The target was a DUF3168 domain-containing protein from Bacteroidaceae, possibly a single domain of it.

Target sequence: MNSTLKVFQFIKETLLGNEAISNKVAQHVFPISVLREVPLPYIIYNPSYTGKDDSKDGIFERSVTIDFYAFSDNMDGAIELISEIEKAFSNIEGTEYFPVSDSETESWSFSEEDKVYGGIITINLKTD

Starting minibinder sequence: DQDLIELLDLMLSQAKRPAQSRRRYIPMKHAAVTILARRARREIEAAGESGEEGEKKIERIVERKSKAFFKVAEPIFRKYLAELLAQ

Predicted complex (target, then binder):
Amino acid sequence: MNSTLKVFQFIKETLLGNEAISNKVAQHVFPISVLREVPLPYIIYNPSYTGKDDSKDGIFERSVTIDFYAFSDNMDGAIELISEIEKAFSNIEGTEYFPVSDSETESWSFSEEDKVYGGIITINLKTD
Amino acid sequence: DQDLIELLDLMLSQAKRPAQSRRRYIPMKHAAVTILARRARREIEAAGESGEEGEKKIERIVERKSKAFFKVAEPIFRKYLAELLAQ
């Protein structure tokens, strides 16, 4: 099944195709496995599938949970990236994905001395 | 070494929020690499080094220090996560 590859492609296309996001991070959007220096600001993402719905009507639905991690050299920048990610994934009509639940967000300072700030947003989608 | 101590302190402050410990480990690893890179860059620039050689030195410093940090940090995070899930 190619659904894992499709969700990675969907995430990348949605982020890089959004001008508000791409104007800030350029091409610096990577999966969580990339552990090297990347210029601030940047976005890291990690999708996971929740298994099949236990629906009694026999309709197969797959849930996708995506954690996004935004990093910036200032707190406002991290918060702005989180907000733009939320907007981008709230407006996905015409795709095979549907937003299904409220996003969860959190932001914090990793190092004020080194100016490294971050945030997380968790976005829940359904597909099919 | 001093960078390692400071990153371990940062890690422990994040691990003390148990409801979010699992969500904090992934961004902590990326933050650690970013912090180490910014510190290495300041050090190399203060030494008057630049260009491709300066960038290569920064990369080597970051690789060495991040690997050292991950070897210590990963088992600590796994221990805290296991303790949280057991409660």

All structures and binding effects described here were computed, and none was measured.

The first candidate carried A32V, at a position in the binder's second helix with no steady target contact. Its predicted association with the target was disfavored relative to the starting design, which was retained. Val32 also made no steady contact, although binder Lys29 now lay against target Leu35. The contacts did not explain the loss.

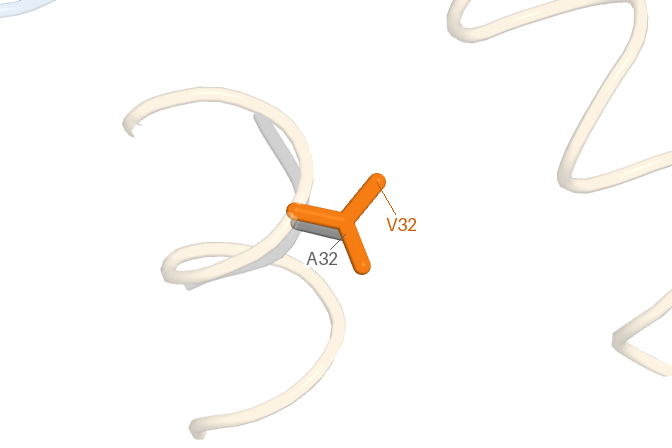
A32V, with no target residue near enough to draw; close-ups show old side chains in gray, new ones in orange and target residues in blue. Only one of the repeated predictions is pictured each time, with dashes for its possible hydrogen bonds; the text goes by what most predictions agree on, which may be fewer bonds.

R24Y replaced a second-helix arginine that formed a salt bridge with target Glu106 and rested on Trp108. With this substitution, the binder's hold was predicted to tighten greatly. Tyr24 hydrogen-bonded to Glu106 and packed against both residues, while binder Leu7 and Met11 gained contacts with the target's Trp108/Phe110 patch. Binder Arg17 lost its salt bridge to Glu106. A ring with a polar tip probably suited this junction of aromatic and acidic surface. The candidate became the best design so far, and R24Y was carried forward.

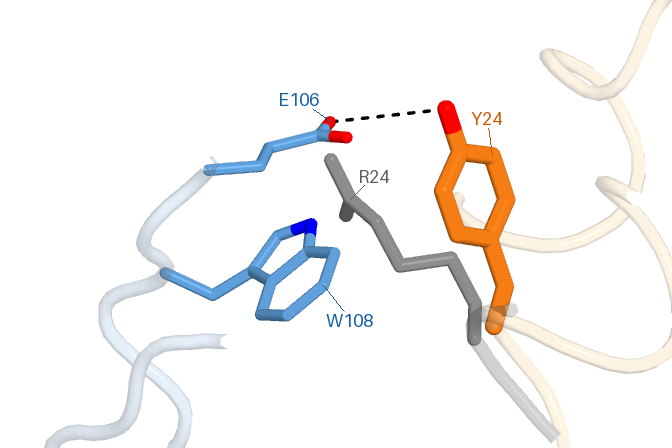
R24Y with target Glu106 and Trp108.

V33A and R42W were combined in the second helix, where Val33 had packed against target Arg36 and Arg42 had paired with target Asp114. Their computed effect on binding, judged against the best design so far, was a large reduction. Both new side chains only grazed the target, and hydrogen bonds from binder Tyr24 and His30 disappeared. Lost packing, the lost charge pair or both could have been responsible.

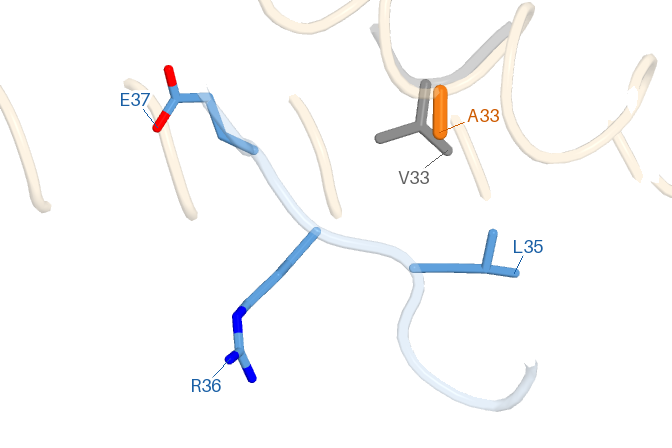
V33A with target Leu35, Arg36 and Glu37.

The next candidate carried R38K and R41Q. Binder Arg38 had touched target Leu40 and hydrogen-bonded to the Asp114 backbone, while Arg41 had formed a salt bridge with target Glu37. The variant was predicted to perform far worse than the best design so far. Lys38 bonded to the backbone of Asp114 and Lys115 but left Leu40, and Gln41 made no steady contact. Binder Tyr24 also lost its hydrogen bond, suggesting a wider shift that could not be assigned to either substitution.

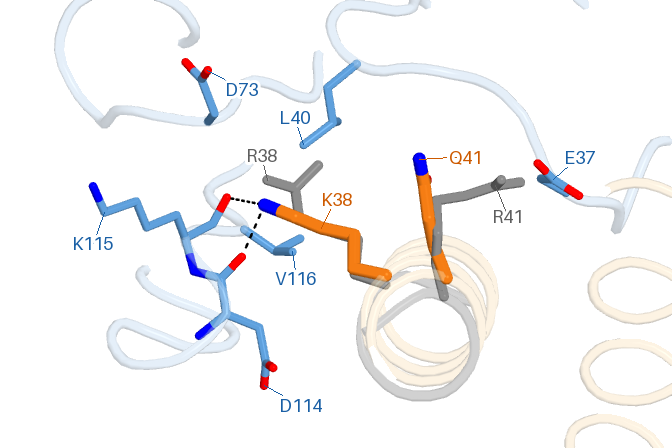
R38K and R41Q with target Glu37, Leu40, Asp114 and Lys115.

I35R altered a second-helix residue nestled against target Phe110, Ser111, Asp114 and Val116. For this binder, predicted association was strongly disfavored relative to the best design so far. No reliable bound arrangement emerged. Despite the nearby aspartate, the site probably required a compact nonpolar side chain.

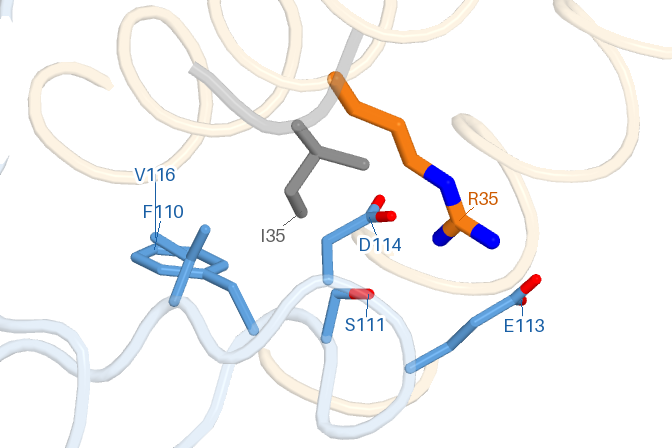
I35R with target Phe110, Ser111, Asp114 and Val116.

M11K was then paired with R41Q. Met11, in the binder's first helix, had covered target Trp108 and Phe110, and Arg41 had bridged to target Glu37. With both present, the predicted hold stayed about the same, and neither was kept. Lys11 still lay on Trp108, plausibly through its hydrocarbon stem, while Gln41 again lacked a steady partner. The Glu37 salt bridge therefore appeared dispensable, pointing to R38K or its combination with R41Q as the source of the earlier loss.

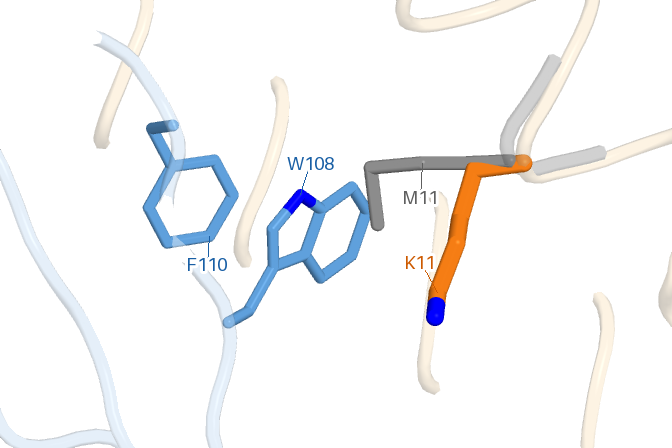
M11K with target Trp108 and Phe110.

Another candidate combined A31Q in the second helix with F70M in the third. Ala31 had sat against target Phe110, and Phe70 against target Leu35. The modelled effect on binding was a large reduction from the best design so far. Gln31 reached target Phe71, Trp108 and Phe110, Met70 lost steady contact, and binder Leu7 and Met11 gave up some packing. A larger, polar residue may have fitted poorly among the rings, but the loss at position 70 could also have contributed.

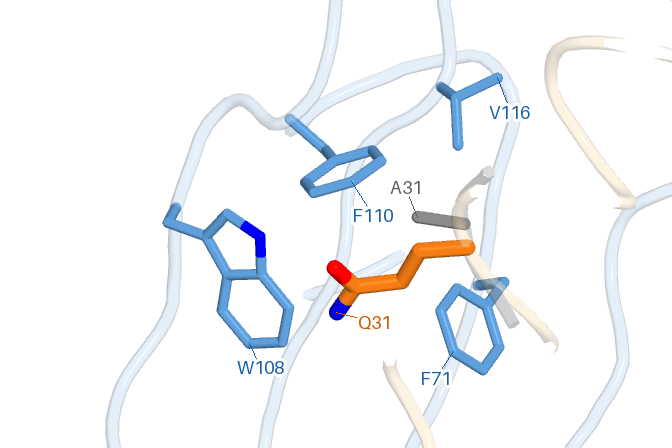
A31Q with target Phe71, Trp108, Phe110 and Val116.

H30F replaced a second-helix histidine that hydrogen-bonded to the backbone of target Ile32 and Val34 and packed against Ile32, Leu35, Ile44 and Phe71. The variant was predicted to perform on par with the best design so far and was not adopted. Phe30 kept that packing and added Val34, which may have offset the missing hydrogen bonds.

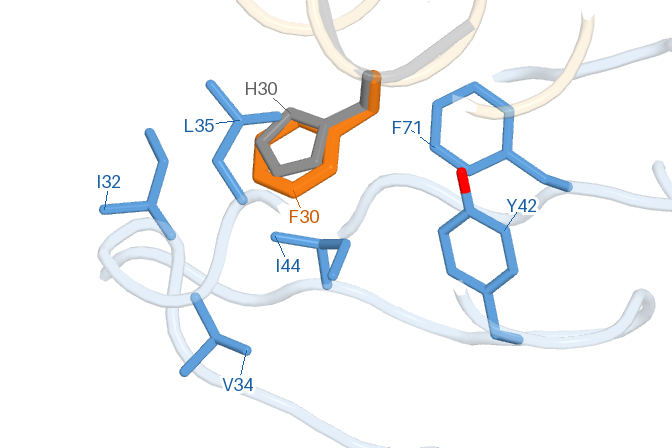
H30F with target Ile32, Val34, Leu35, Ile44 and Phe71.

R23E and A31V were introduced together in the second helix. Arg23 had lain on target Ile120 and hydrogen-bonded to Thr122, and Ala31 had touched target Phe110. Predicted association was disfavored relative to the best design so far. Glu23 lost both contacts and approached the like-charged target Asp67. Val31 met target Phe71, Phe110 and Val116, while binder Ile35 lost Phe110. Repulsion and crowding were both plausible causes.

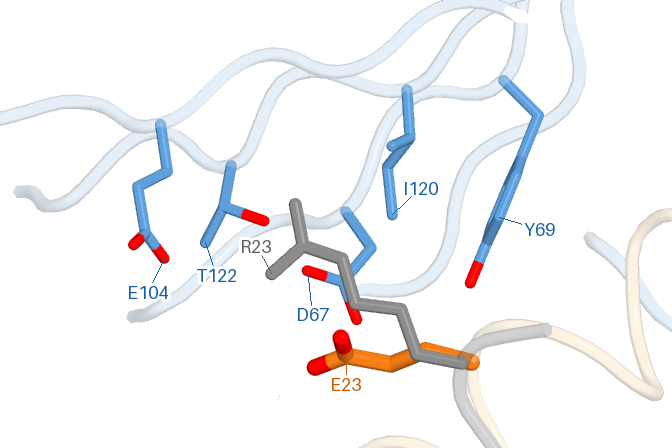
R23E with target Asp67, Ile120 and Thr122.

R23E was next examined alone, again replacing the arginine that touched target Ile120 and Thr122. The binder's hold was predicted to remain about level, leaving the best design so far unchanged. Glu23 still sat near target Asp67 but retained packing on Ile120. Charge reversal thus seemed tolerable, implicating A31V, alone or in combination, in the preceding loss.

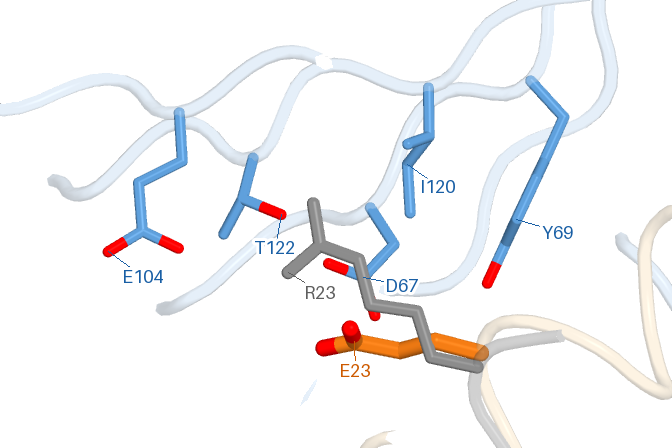
R23E alone, with target Asp67, Ile120 and Thr122.

L7E and R23K changed the binder's first-helix contact with target Phe110 and its second-helix contact with Ile120 and Thr122. Their computed effect on binding, against the best design so far, was neutral, and neither was retained. Glu7 merely brushed target Ser109 and Phe110. Lys23 preserved the arginine's contacts and added a salt bridge to target Asp67. Either both positions were permissive or a gain and a loss cancelled.

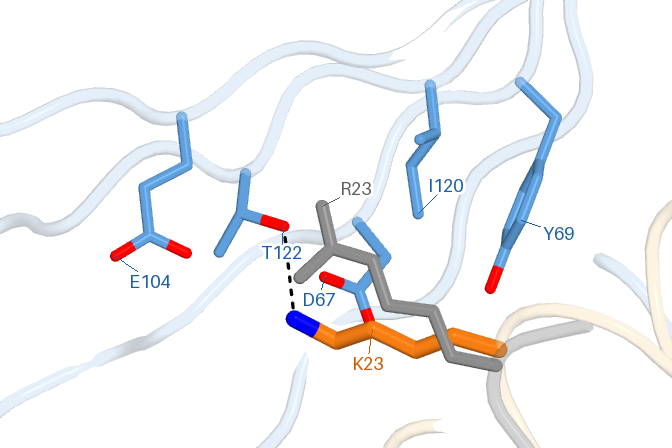
R23K with target Asp67, Ile120 and Thr122.

A31L enlarged the binder alanine facing target Phe110. This variant was predicted to perform far worse than the best design so far. Leu31 contacted target Phe71, Phe110 and Val116, but binder Ile35 again lost Phe110. Because leucine is nonpolar, size was the likely problem: extra bulk may have kept the helix from seating closely.

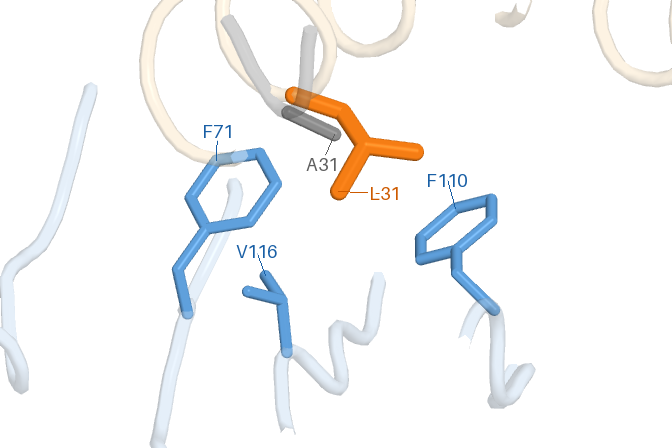
A31L with target Phe71, Phe110 and Val116.

K29E in the second helix was combined with I58Q in the third. The original residues had only skimmed target Leu35 and Glu37, respectively. Predicted association was strongly disfavored relative to the best design so far. Glu29 packed on Leu35, Gln58 hydrogen-bonded to Glu37, and binder Val33 and Val62 also reached Glu37. However, binder Leu7 and Met11 lost their packing on the target's Trp108/Phe110 patch. The binder may have tilted toward the loop at the expense of the aromatic surface, although neither substitution was isolated.

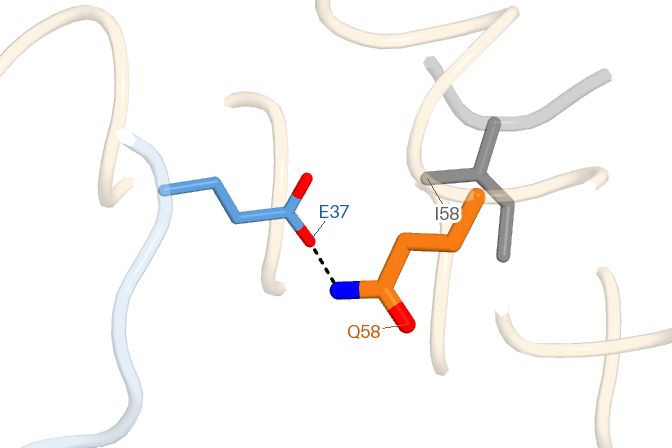
I58Q with target Glu37.

V33L and I35N changed the binder valine beside target Arg36 and the isoleucine against target Phe110, Ser111, Asp114 and Val116. With both present, the hold was predicted to loosen greatly relative to the best design so far. The complex could not be modelled with confidence. As with I35R, a polar residue at position 35 was a likely cause, but a contribution from Leu33 could not be excluded.

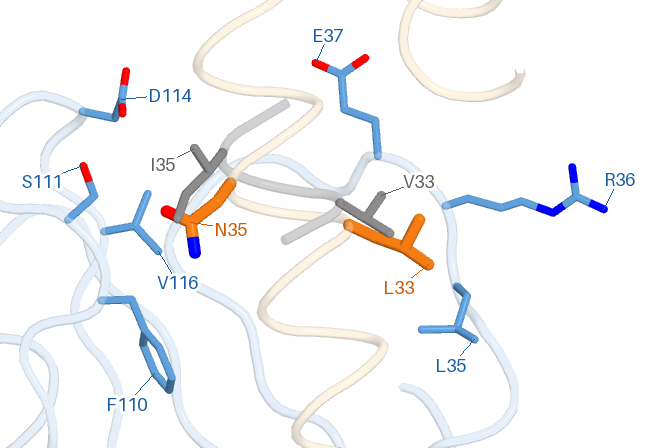
I35N and V33L, laid onto the earlier design's pose, with target Leu35, Arg36, Phe110 and Val116.

H30Q was paired with A37S in the second helix. His30 had bonded to the target backbone at Ile32 and Val34 amid nonpolar residues, and Ala37 had touched target Glu37. The predicted effect on binding was neutral, so the best design so far stood. Gln30 kept the Val34 bond, gained one to target Tyr42 and still packed on Ile44 and Phe71, while Ser37 preserved the alanine's contact. Glutamine apparently offered a comparable mix of packing and hydrogen bonding.

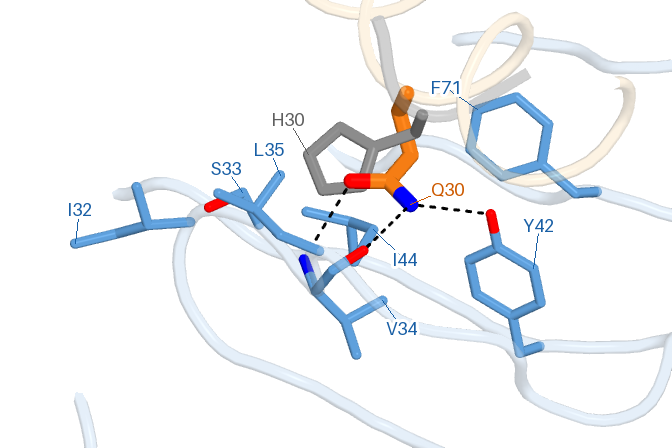
H30Q with target Val34, Tyr42, Ile44 and Phe71.

R38M removed the binder arginine that touched target Leu40 and bonded to the Asp114 backbone. In the prediction, the variant performed on par with the best design so far and was not kept. Met38 packed against target Asp114 and Val116 instead. Neither the charge nor the hydrogen bond seemed essential, leaving the loss in the R38K candidate without a simple explanation.

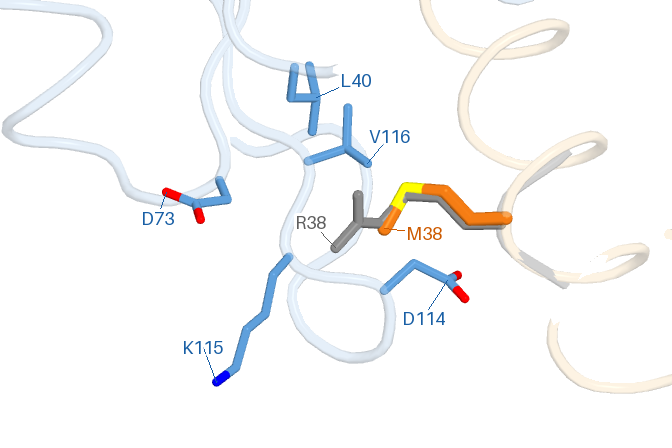
R38M with target Leu40, Asp114 and Val116.

P27L was combined with H30Q. Pro27, in the second helix, had rested on target Tyr69 and Trp108, while His30 had bonded to the target's Ile32 and Val34 backbone. Predicted association was favored over the best design so far. Leu27 extended the packing to target Phe71, Phe110, Gly119 and Ile120, and Gln30 again bonded to Val34 and Tyr42. Binder Arg17 and Gln20 gained polar contacts with target Glu104 and Glu106, respectively. Leucine's fuller coverage of the nonpolar strand surface was a plausible explanation, since the earlier H30Q candidate had been neutral, but P27L was not examined alone. Both substitutions were carried forward in the new best design so far.

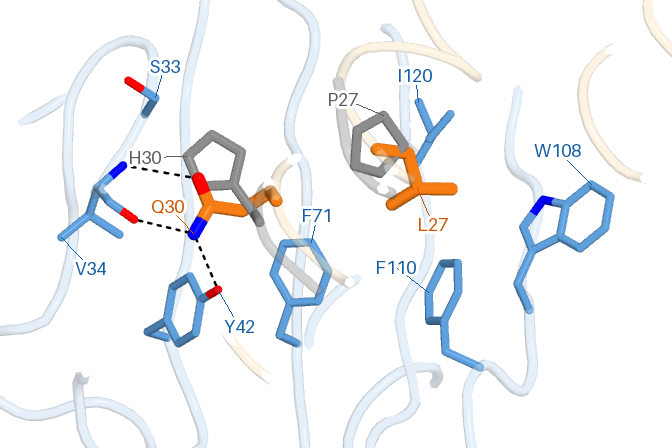
H30Q and P27L with target Val34, Tyr42, Phe71, Trp108, Phe110 and Ile120.

A31V was revisited in this background, where binder Ala31 still touched target Phe110. The predicted hold was about equal to that of the best design so far, and alanine was retained. Val31 added target Phe71, while binder Met11 lost Phe110 and binder Gln20 and Arg23 lost hydrogen bonds. Binder Ile35 kept its contact with Phe110 this time, suggesting that tolerance of modest extra bulk depended on the neighboring residues.

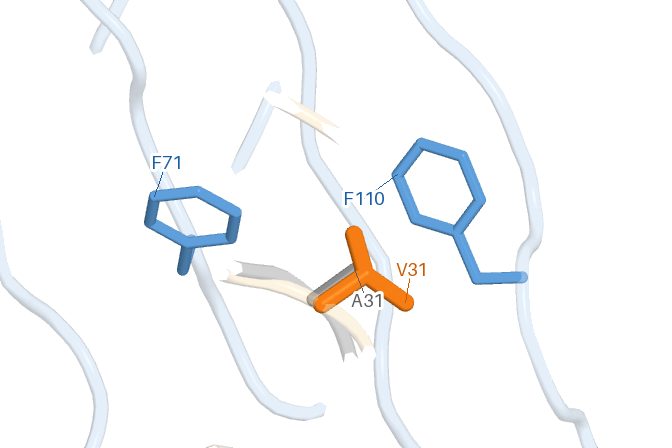
A31V with target Phe71 and Phe110.

R38Y replaced the binder arginine contacting target Leu40 and the Asp114 backbone. Its computed effect on binding, judged against the best design so far, was neutral, and it was not adopted. Tyr38 packed on target Glu37, Leu40 and Val116 and hydrogen-bonded to the backbone of Val38 and Leu40, while binder Thr34 lost Leu40. The ring appeared to exchange one set of loop contacts for another of similar value.

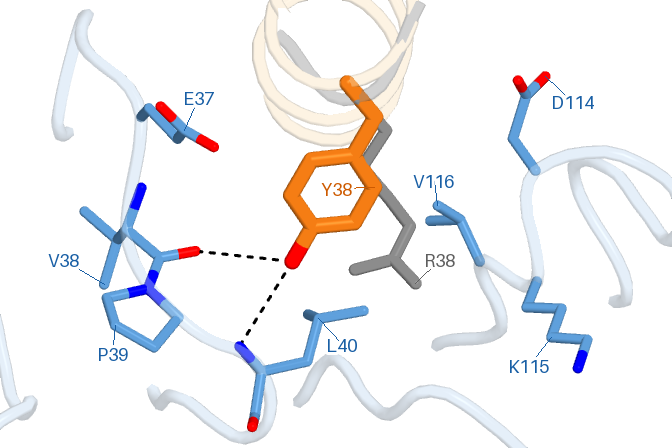
R38Y with target Glu37, Val38, Leu40 and Val116.

The best design overall carried R24Y, P27L and H30Q. It had a confidently modelled interface and was predicted to bind far better than the starting design.

Final sequence: DQDLIELLDLMLSQAKRPAQSRRYYILMKQAAVTILARRARREIEAAGESGEEGEKKIERIVERKSKAFFKVAEPIFRKYLAELLAQ

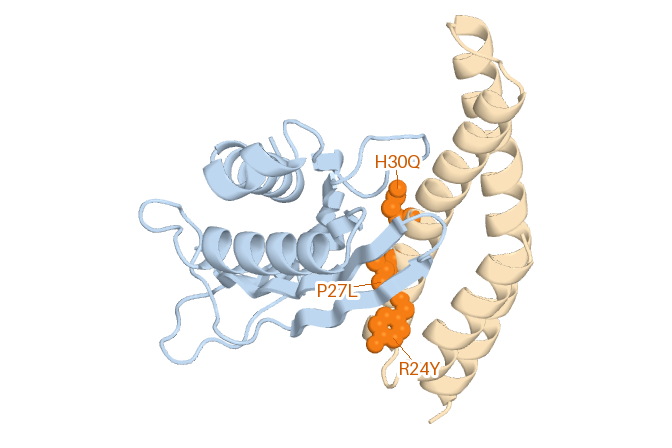
The final complex, with the target in pale blue, the binder in pale orange and the substituted side chains as orange spheres.

Overall, the predictions favored a binder whose second helix lay closely along the target's aromatic strand surface. They favored tyrosine at binder position 24, against target Glu106 and Trp108, and leucine at 27, among target Tyr69, Phe71, Trp108, Phe110 and Ile120, in company with glutamine at 30. Position 30 needed a side chain able to pack near target Ile44 and Phe71, and histidine, phenylalanine and glutamine all served. A small residue at 31 and the nonpolar isoleucine at 35 suited target Phe110 and its surroundings. Binder positions 23 and 38 accepted varied chemistry, and the salt bridge from 41 appeared optional.

The predictions argued against bulk at binder position 31, charged or polar residues at 35, valine at 32, and added loop contacts that drew the first helix off target Trp108 and Phe110. Binder Lys29, Val33, Arg42, Ile58 and Phe70 were changed only in disfavored pairs, so keeping them was the cautious choice, although their individual importance remained unresolved.